A proline lodged within a helix marks this site on the DUF1330 domain-containing protein from Myxococcia, and the binder set against it is a 113-residue nanobody. Every structure and binding effect described here is a computational prediction, and none is measured.

Target sequence: MPTYLSAIITVKNPEKLKEYISQVPATMAPFGATLVFRGKVHTVLNGEEKHHIEAVFSFESAAKIEAWYQSDAYQSLIPVRDEGANMTISILEGF

Starting nanobody: QVQLQESGGGLVQAGGSLRLSCAASGNTDDINGMGWYRQAPGKEREFVAAISITRKAYYADSVKGRFTISRDNAKNTVYLQMNSLKPEDTAVYYCASDFTEYWGQGTQVTVSS

Modelled complex:
């Protein structure tokens, strides 16, 4: 059963967000993250726009995602993340 | 749009050392994280080490204290210094960039007992 990390991102400070994003790949490497997609919202076809960027990563399991999120490496990035963006980060189970 | 090329593999006796290099070319402006993975025959590819653009390094438990990852951002090159090599380190070593988006072709490391 596929397991995904989903991030829905509203930019607050582009330079702080870039600082965060540039450091995230190395924190995920020990946990086996693979990029599925990332994109900027181009056009909203229906509904209300509430975010600027969407990103999805594949992991072996929810346990791997939880271990990454709680790791010292990732936790140390949360201050710069919150300066840079409002993010909703979710674990998704495929069906 | 990004090409990764590994070098430095070879045959070495147990206890010896090797230094792997991974050079990135192409559209390298957005490469942030780089790392090393390895795959032994009949086994799944496993994480070895990764390094961030700010040179923060992360290691698998099996290589901590023996392997050191470093990077030269001006050359878009990442290095893996492998010391105190063991037969269990025998594998094809692959370089990968950000979230395993790009992979090199691999370089063979063989550690004889």
């Amino acid at each position: 059963m596929p397991t995904y990390l989903s991030a829905i991102i509203t930019v607050k400070n582009p330079e702080k967000l870039k600082e965060y994003i540039s450091q995230v790949p190395a924190t995920m490497a020990p946990f086996g993250a693979t990029l599925v997609f990332r994109g900027k919202v181009h056009t909203v076809l229906n509904g209300e726009e509430k975010h600027h960027i969407e990103a999805v990563f594949s992991f072996e399991s929810a346990a791997k995602i939880e271990a990454w999120y709680q790791s010292d490496a990732y936790q140390s990035l949360i201050p710069v993340r919150d300066e840079g963006a409002n993010m909703t980060i979710s674990i998704l189970e495929g069906f | 749009q990004v090409q990764l090329q590994e070098s430095g593999g070879g045959l070495v006796q147990a206890g010896g050392s090797l230094r792997l290099s991974c050079a990135a070319s192409g559209n390298t402006d957005d490469i942030n994280g780089m790392g090393w993975y390895r795959q032994a025959p009949g086994k799944e590819r496993e994480f070895v080490a990764a390094i961030s653009i700010t040179r923060k390094a992360y290691y698998a438990d099996s290589v901590k204290g023996r392997f050191t990852i470093s990077r030269d951002n001006a050359k878009n090159t990442v290095y893996l210094q492998m010391n105190s090599l063991k037969p269990e380190d025998t594998a094809v070593y692959y370089c990968a960039s950000d979230f395993t988006e790009y992979w090199g072709q691999g370089t063979q490391v063989t550690v004889s007992s």

Nanobody numbering runs sequentially along the chain and follows no antibody scheme. Each step mutates the baseline, the best nanobody so far.

The proline is target Pro25, in a helical stretch from Ser22 to Pro30. Initially, binder Asn32 (CDR1) and Ile53 (CDR2) rest on target Ser22, binder Tyr58 (CDR2) on target Ala26 and Ala73, and framework Phe47 on target Ala29 and Pro30. In CDR3, Asp98 meets target Pro25 and Glu101 forms a salt bridge with target Arg38. Binder Phe99 lies against target Val24, Pro25, Met28, Leu35 and Phe57, with a backbone hydrogen bond to Leu35.

## Step 1: all three CDRs

Our model estimates that p.Gly33Phe, p.Ile53Leu and p.Asp98Gly together greatly diminish binding. In the baseline, binder Gly33 grazes target Pro25, while Ile53 and Asp98 lean on the same helix. The variant has no reliable placement. A phenyl ring may crowd the helix, but the mutations cannot be judged separately.

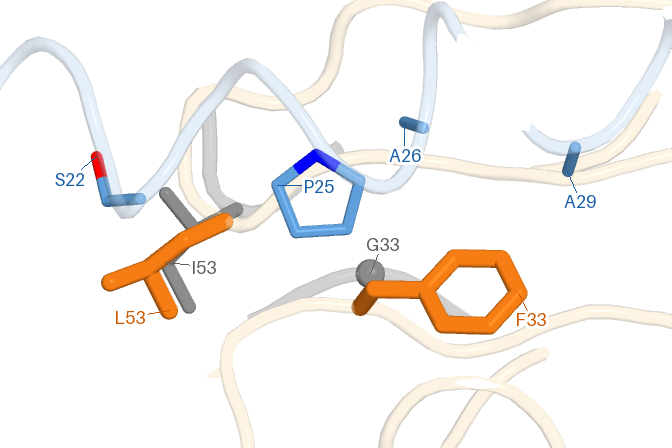
Mutations p.Gly33Phe and p.Ile53Leu near target Ser22, Pro25, Ala26 and Ala29, with old side chains gray, new ones orange and target residues blue. Here and below, any dashes link polar atoms that lie close in one sampled model; some don't hold up in repeat predictions, and the text doesn't count them.

## Step 2: CDR2 and CDR3

With p.Thr54Val and p.Thr100Met, the binder is predicted to bind the target more readily. Binder Thr54 only brushes target Gln23, whereas Val54 packs against it. Binder Met100 trades threonine's faint contact with target Ala33 and Thr34 for packing on Gly32. Either nonpolar replacement could improve the fit, and both enter the baseline.

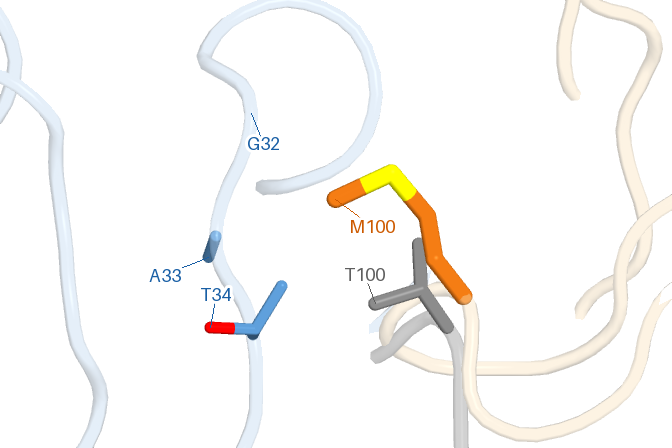
Mutation p.Thr100Met beside target Gly32, Ala33 and Thr34.

## Step 3: position 99

The predicted affinity conferred by p.Phe99Tyr exceeds that of the baseline. Both rings contact target Pro25, Met28, Thr34, Leu35 and Phe57, so the contacts do not explain the gain. Tyrosine keeps an aromatic face against this largely hydrophobic patch and adds a hydroxyl. Tyr99 is carried forward.

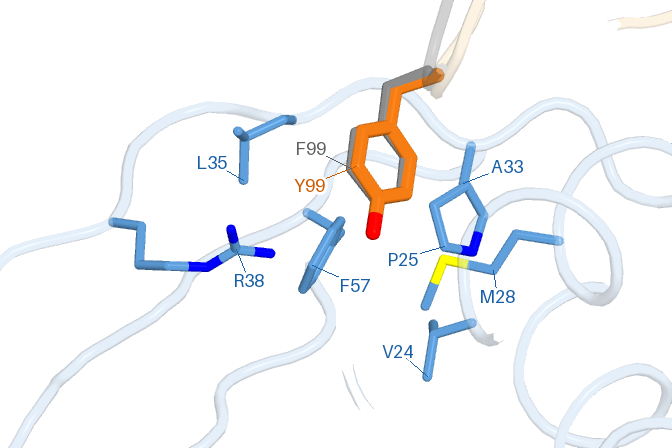
Mutation p.Phe99Tyr among target Val24, Pro25, Met28, Ala33, Leu35, Arg38 and Phe57.

## Step 4: CDR2 and CDR3

Once p.Ala50Lys, p.Lys56Thr and p.Tyr99Asn are introduced, the modelled interaction weakens sharply. No dependable pose remains. Binder Ala50 ordinarily skims target Ala26 and Ala29, and Lys56 skims target Ser76. Placing a long, charged lysine by those alanines could be costly, as could exchanging the ring at 99 for a small amide.

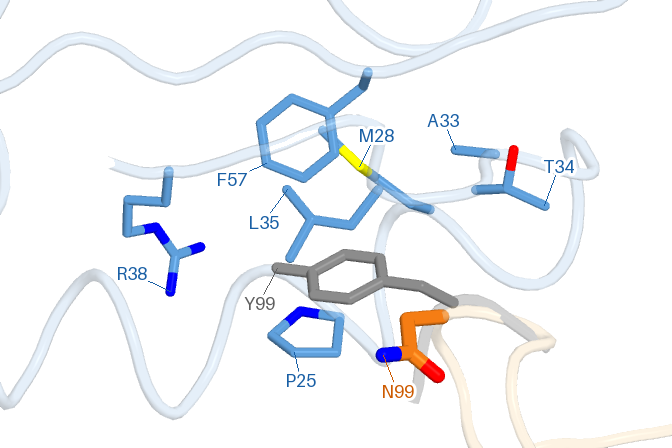
Mutation p.Tyr99Asn, overlaid on the baseline pose, with target Pro25, Met28, Leu35, Phe57 and neighbours.

## Step 5: position 58

Our model estimates that p.Tyr58Ile leaves binding about the same. Like tyrosine, the binder's isoleucine covers target Ala26 and Ala73, suggesting that these small nonpolar residues need neither a ring nor a hydroxyl opposite them. The baseline keeps Tyr58.

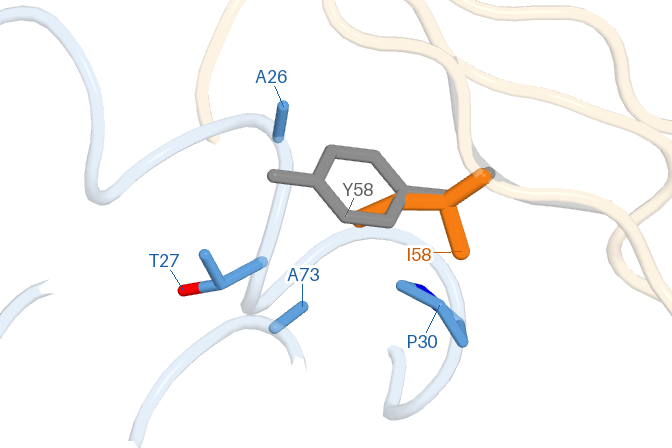
Mutation p.Tyr58Ile facing target Ala26, Thr27, Pro30 and Ala73.

## Step 6: position 55

Carrying p.Arg55Gly, the binder is expected to bind much as before. Neither residue makes lasting contact with the target from this CDR2 position, which probably explains why the charge is dispensable. The baseline retains Arg55.

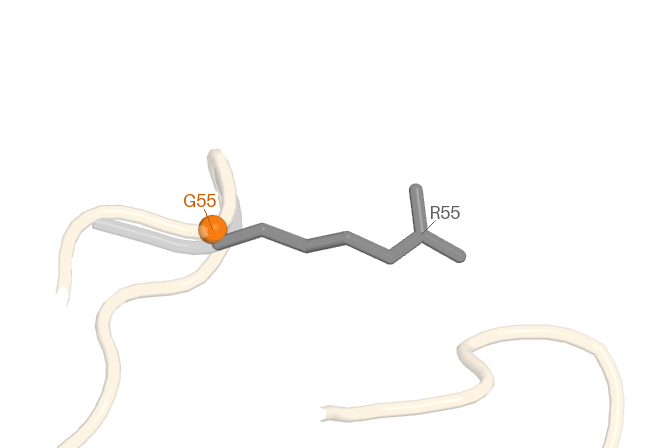
Mutation p.Arg55Gly, with no target residue near enough to draw.

## Step 7: all three CDRs

The computed affinity conferred by p.Asn32Tyr, p.Tyr58Phe and p.Asp98Ser trails that of the baseline. Binder Tyr32 adds target Ile21 to the Ser22 contact, Phe58 adds target Thr27 to Ala26 and Ala73, and Ser98 stays on target Pro25. However, binder Tyr99 loses target Thr34. A shift in CDR3 may outweigh the added packing, and the variant is set aside.

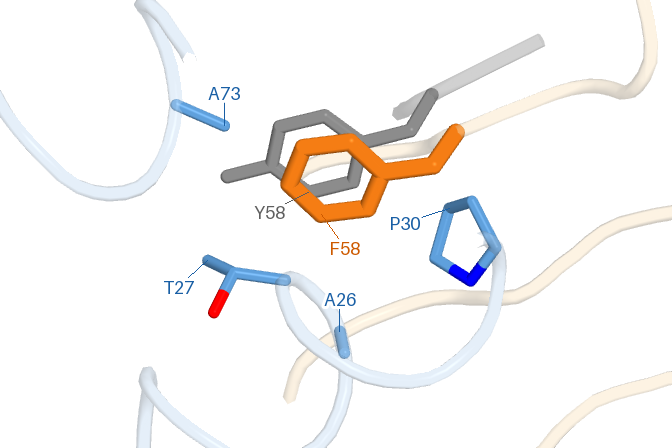
Mutation p.Tyr58Phe facing target Ala26, Thr27, Pro30 and Ala73.

## Step 8: CDR2 and CDR3

Once p.Tyr58Leu, p.Asp98Glu and p.Tyr99Trp are introduced, the predicted interaction weakens greatly. The binder cannot be placed with confidence. Both CDR3 mutations enlarge side chains that already touch target Pro25, so crowding is plausible, although leucine opposite target Ala26 and Ala73 may also contribute.

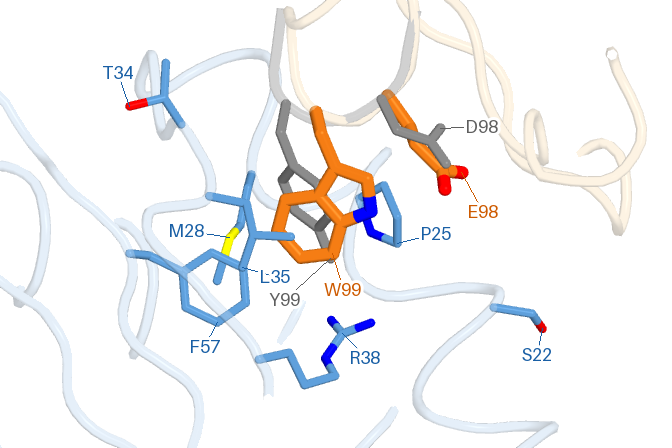
Mutations p.Tyr99Trp and p.Asp98Glu, overlaid on the baseline pose, with target Pro25, Met28, Leu35, Arg38, Phe57 and neighbours.

## Step 9: position 51

Our model estimates that p.Ile51Glu severely diminishes binding. Both residues make only glancing contact with target Ala26, so the interface offers no explanation. This CDR2 position usually faces the nanobody core, where a carboxylate could disturb the loop's support. Ile51 stays.

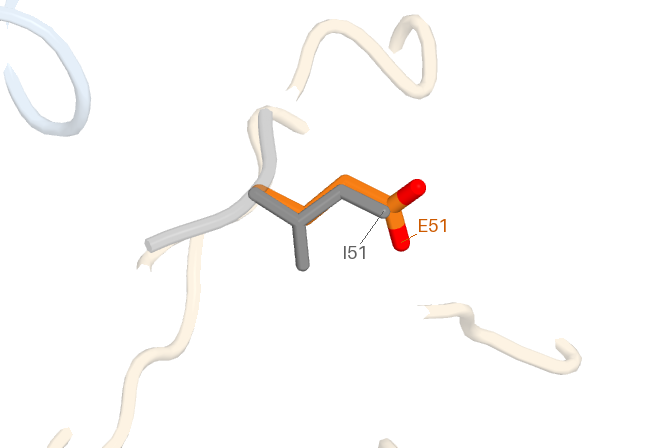
Mutation p.Ile51Glu, with no target residue close enough to draw.

## Step 10: position 98

With p.Asp98Tyr, the binder is predicted to bind far less readily. Binder Asp98 fits against target Pro25, whereas the tyrosine variant finds no convincing pose. The ring may be too large for this spot, or the carboxylate may help shape CDR3. Asp98 stays.

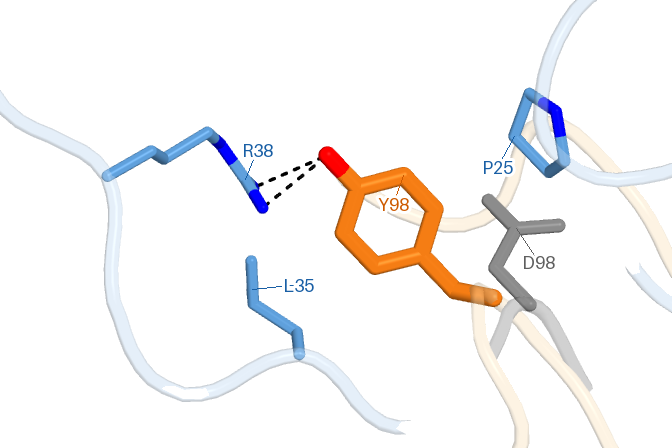
Mutation p.Asp98Tyr near target Pro25, Leu35 and Arg38.

## Step 11: CDR1 and CDR2

The modelled affinity conferred by p.Asn32Gly and p.Tyr58Trp falls far below that of the baseline. The pose becomes uncertain. Glycine removes the side chain at a position that meets target Ser22, and tryptophan brings extra bulk to target Ala26 and Ala73. Either could be responsible.

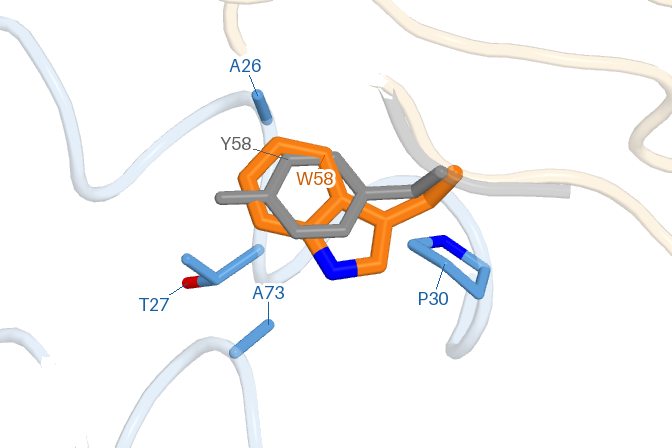
Mutation p.Tyr58Trp facing target Ala26, Thr27, Pro30 and Ala73.

## Step 12: position 99

Once p.Tyr99Ser is introduced, the computed interaction weakens drastically. No trustworthy pose is found. Serine retains a hydroxyl but is too short to span target Pro25, Met28, Thr34, Leu35 and Phe57. This single mutation suggests that the binder's ring anchors the complex, and Tyr99 stays.

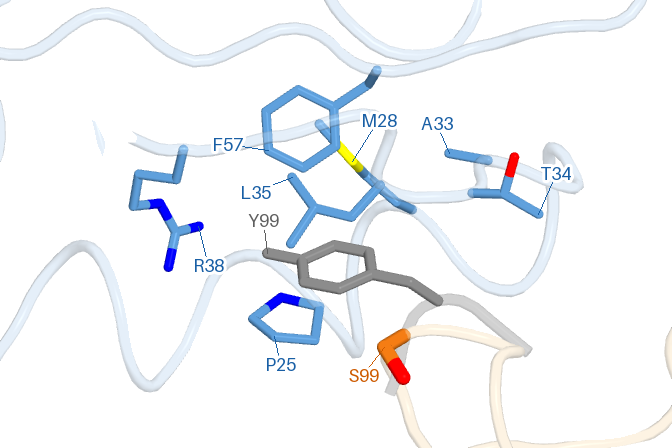
Mutation p.Tyr99Ser, overlaid on the baseline pose, with target Pro25, Met28, Leu35, Phe57 and neighbours.

## Step 13: position 51

Our model estimates that p.Ile51Trp greatly diminishes binding. Binder Ile51 scarcely reaches target Ala26, yet replacing it leaves no reliable pose. With glutamate also faring badly, the likely requirement is a nonpolar side chain sized for the nanobody's own interior.

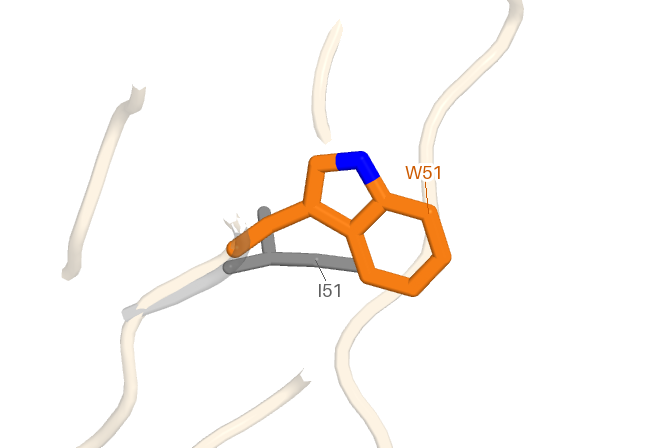
Mutation p.Ile51Trp, with no target residue within drawing range.

## Step 14: all three CDRs

Bearing p.Gly33Ala, p.Tyr58Ile and p.Glu101His, the binder is expected to bind more readily. Where binder Gly33 grazes target Pro25, Ala33 packs on both Pro25 and Ala26. Binder Ile58 keeps target Ala26 and Ala73. Glu101 no longer holds its initial salt bridge in the baseline, and His101 likewise has no steady partner. The added methyl at 33 plausibly fills a gap, although its effect is not isolated. All three mutations join the baseline.

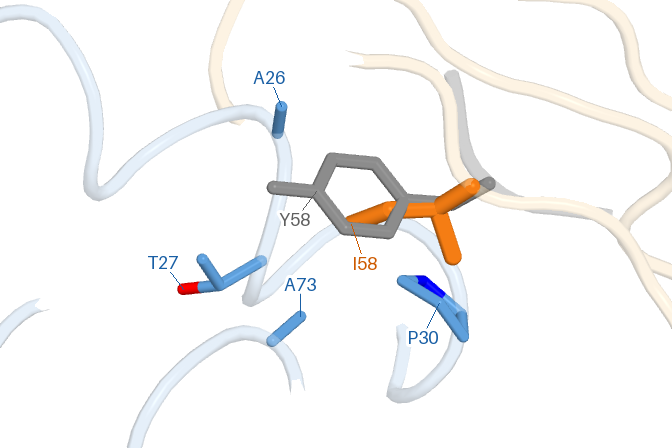
Mutation p.Tyr58Ile alongside target Ala26, Thr27, Pro30 and Ala73.

## Step 15: CDR2 and CDR3

The predicted affinity conferred by p.Ile53Leu, p.Tyr99Phe and p.Met100Ser lags far behind that of the baseline. The variant lacks a credible pose. Binder Ile53 by now only brushes target Ser22, while Met100 covers target Gly32, which serine may not reach. Reverting to Phe99 undoes an earlier gain, but phenylalanine supports a pose in earlier designs, so it probably does not act alone.

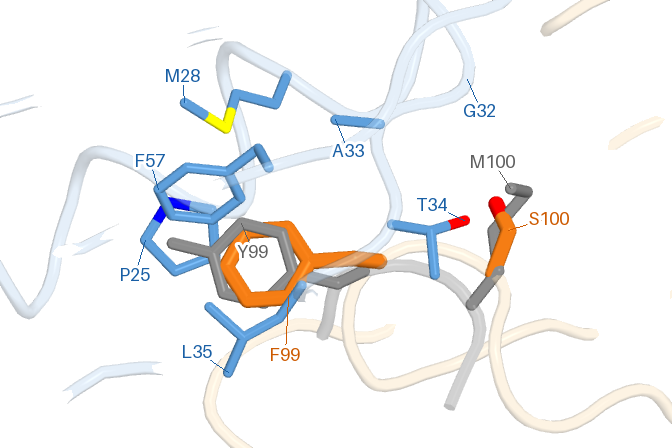
Mutations p.Tyr99Phe and p.Met100Ser with target Pro25, Met28, Gly32, Leu35, Phe57 and neighbours.

## Step 16: CDR2 and CDR3

Once p.Ile53Leu, p.Ile58Val and p.Asp98Thr are introduced, the modelled interaction weakens steeply. Binder Leu53 remains marginal at target Ser22, and Thr98 stays on target Pro25. The shorter Val58 keeps target Ala26 but exchanges Ala73 for Pro30. Binder Asn32 and Ala50 gain packing on target Pro25 and Ala26, respectively. Losing Ala73 may matter, but these contacts do not readily explain so large a drop.

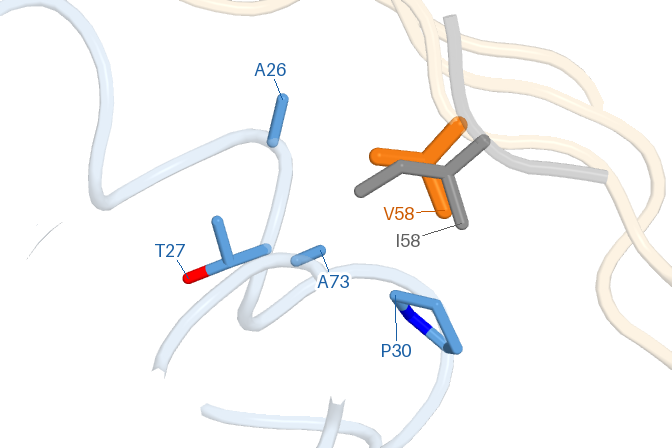
Mutation p.Ile58Val facing target Ala26, Thr27, Pro30 and Ala73.

## Step 17: CDR1 and CDR2

Our model estimates that p.Ala33Met, p.Lys56Ser and p.Ile58Gln diminish binding. Binder Met33 preserves the packing on target Pro25 and Ala26, while position 56 swaps a faint contact with target Gln23 for one with Ala26. Binder Gln58 merely skims target Ala26, Pro30 and Ala73. A polar amide may suit this nonpolar surface less well than isoleucine, though the other mutations could contribute. The baseline stands.

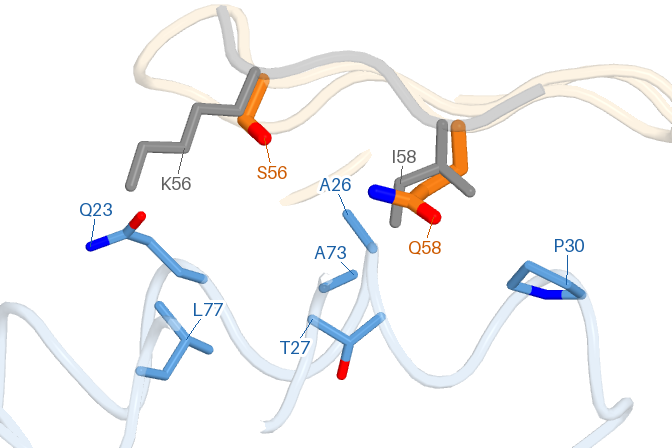
Mutations p.Ile58Gln and p.Lys56Ser with target Gln23, Ala26, Thr27, Pro30, Ala73 and Leu77.

## The resulting design

The best design is that of step 14, carrying p.Gly33Ala, p.Thr54Val, p.Tyr58Ile, p.Phe99Tyr, p.Thr100Met and p.Glu101His. Its predicted binding far exceeds that of the starting nanobody, and its interface is modelled with confidence.

Final nanobody: QVQLQESGGGLVQAGGSLRLSCAASGNTDDINAMGWYRQAPGKEREFVAAISIVRKAIYADSVKGRFTISRDNAKNTVYLQMNSLKPEDTAVYYCASDYMHYWGQGTQVTVSS

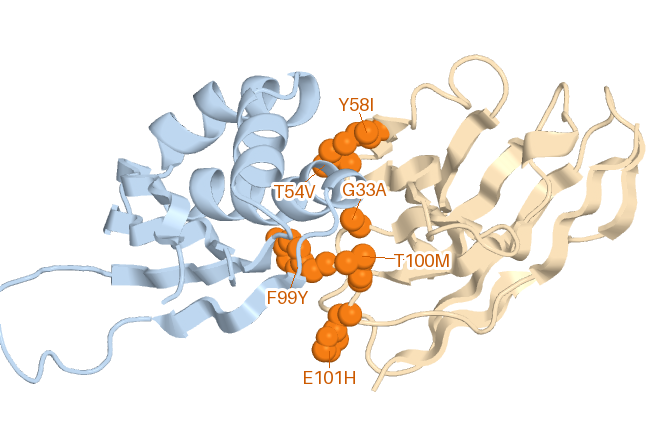
The final complex, with the target pale blue, the binder pale orange and side chains that differ from the start as orange spheres.

## What the target favors

The predictions favor close, mostly nonpolar packing around the target's Pro25 helix. The clearest requirement is a ring at binder position 99, against target Pro25, Met28, Thr34, Leu35 and Phe57, with tyrosine preferred to phenylalanine. Isoleucine or tyrosine serves at 58, across target Ala26 and Ala73. Binder Ala33 on target Pro25 and Ala26, Val54 on target Gln23, and Met100 on target Gly32 are favored too, although each arrives with other mutations.

The best model also retains binder Asn32 on target Ser22, Asp98 on target Pro25, and Phe47 on target Ala29 and Pro30, while framework Tyr37 hydrogen-bonds to the backbone of target Ala29. It needs no salt bridge to target Arg38.

The predictions disfavor serine at binder position 99, tyrosine at 98, and glutamate or tryptophan in place of Ile51. Leucine at 53, other replacements of Asp98, and large side chains at 33 appear only in unfavorable combinations, so they warrant caution without being individually implicated.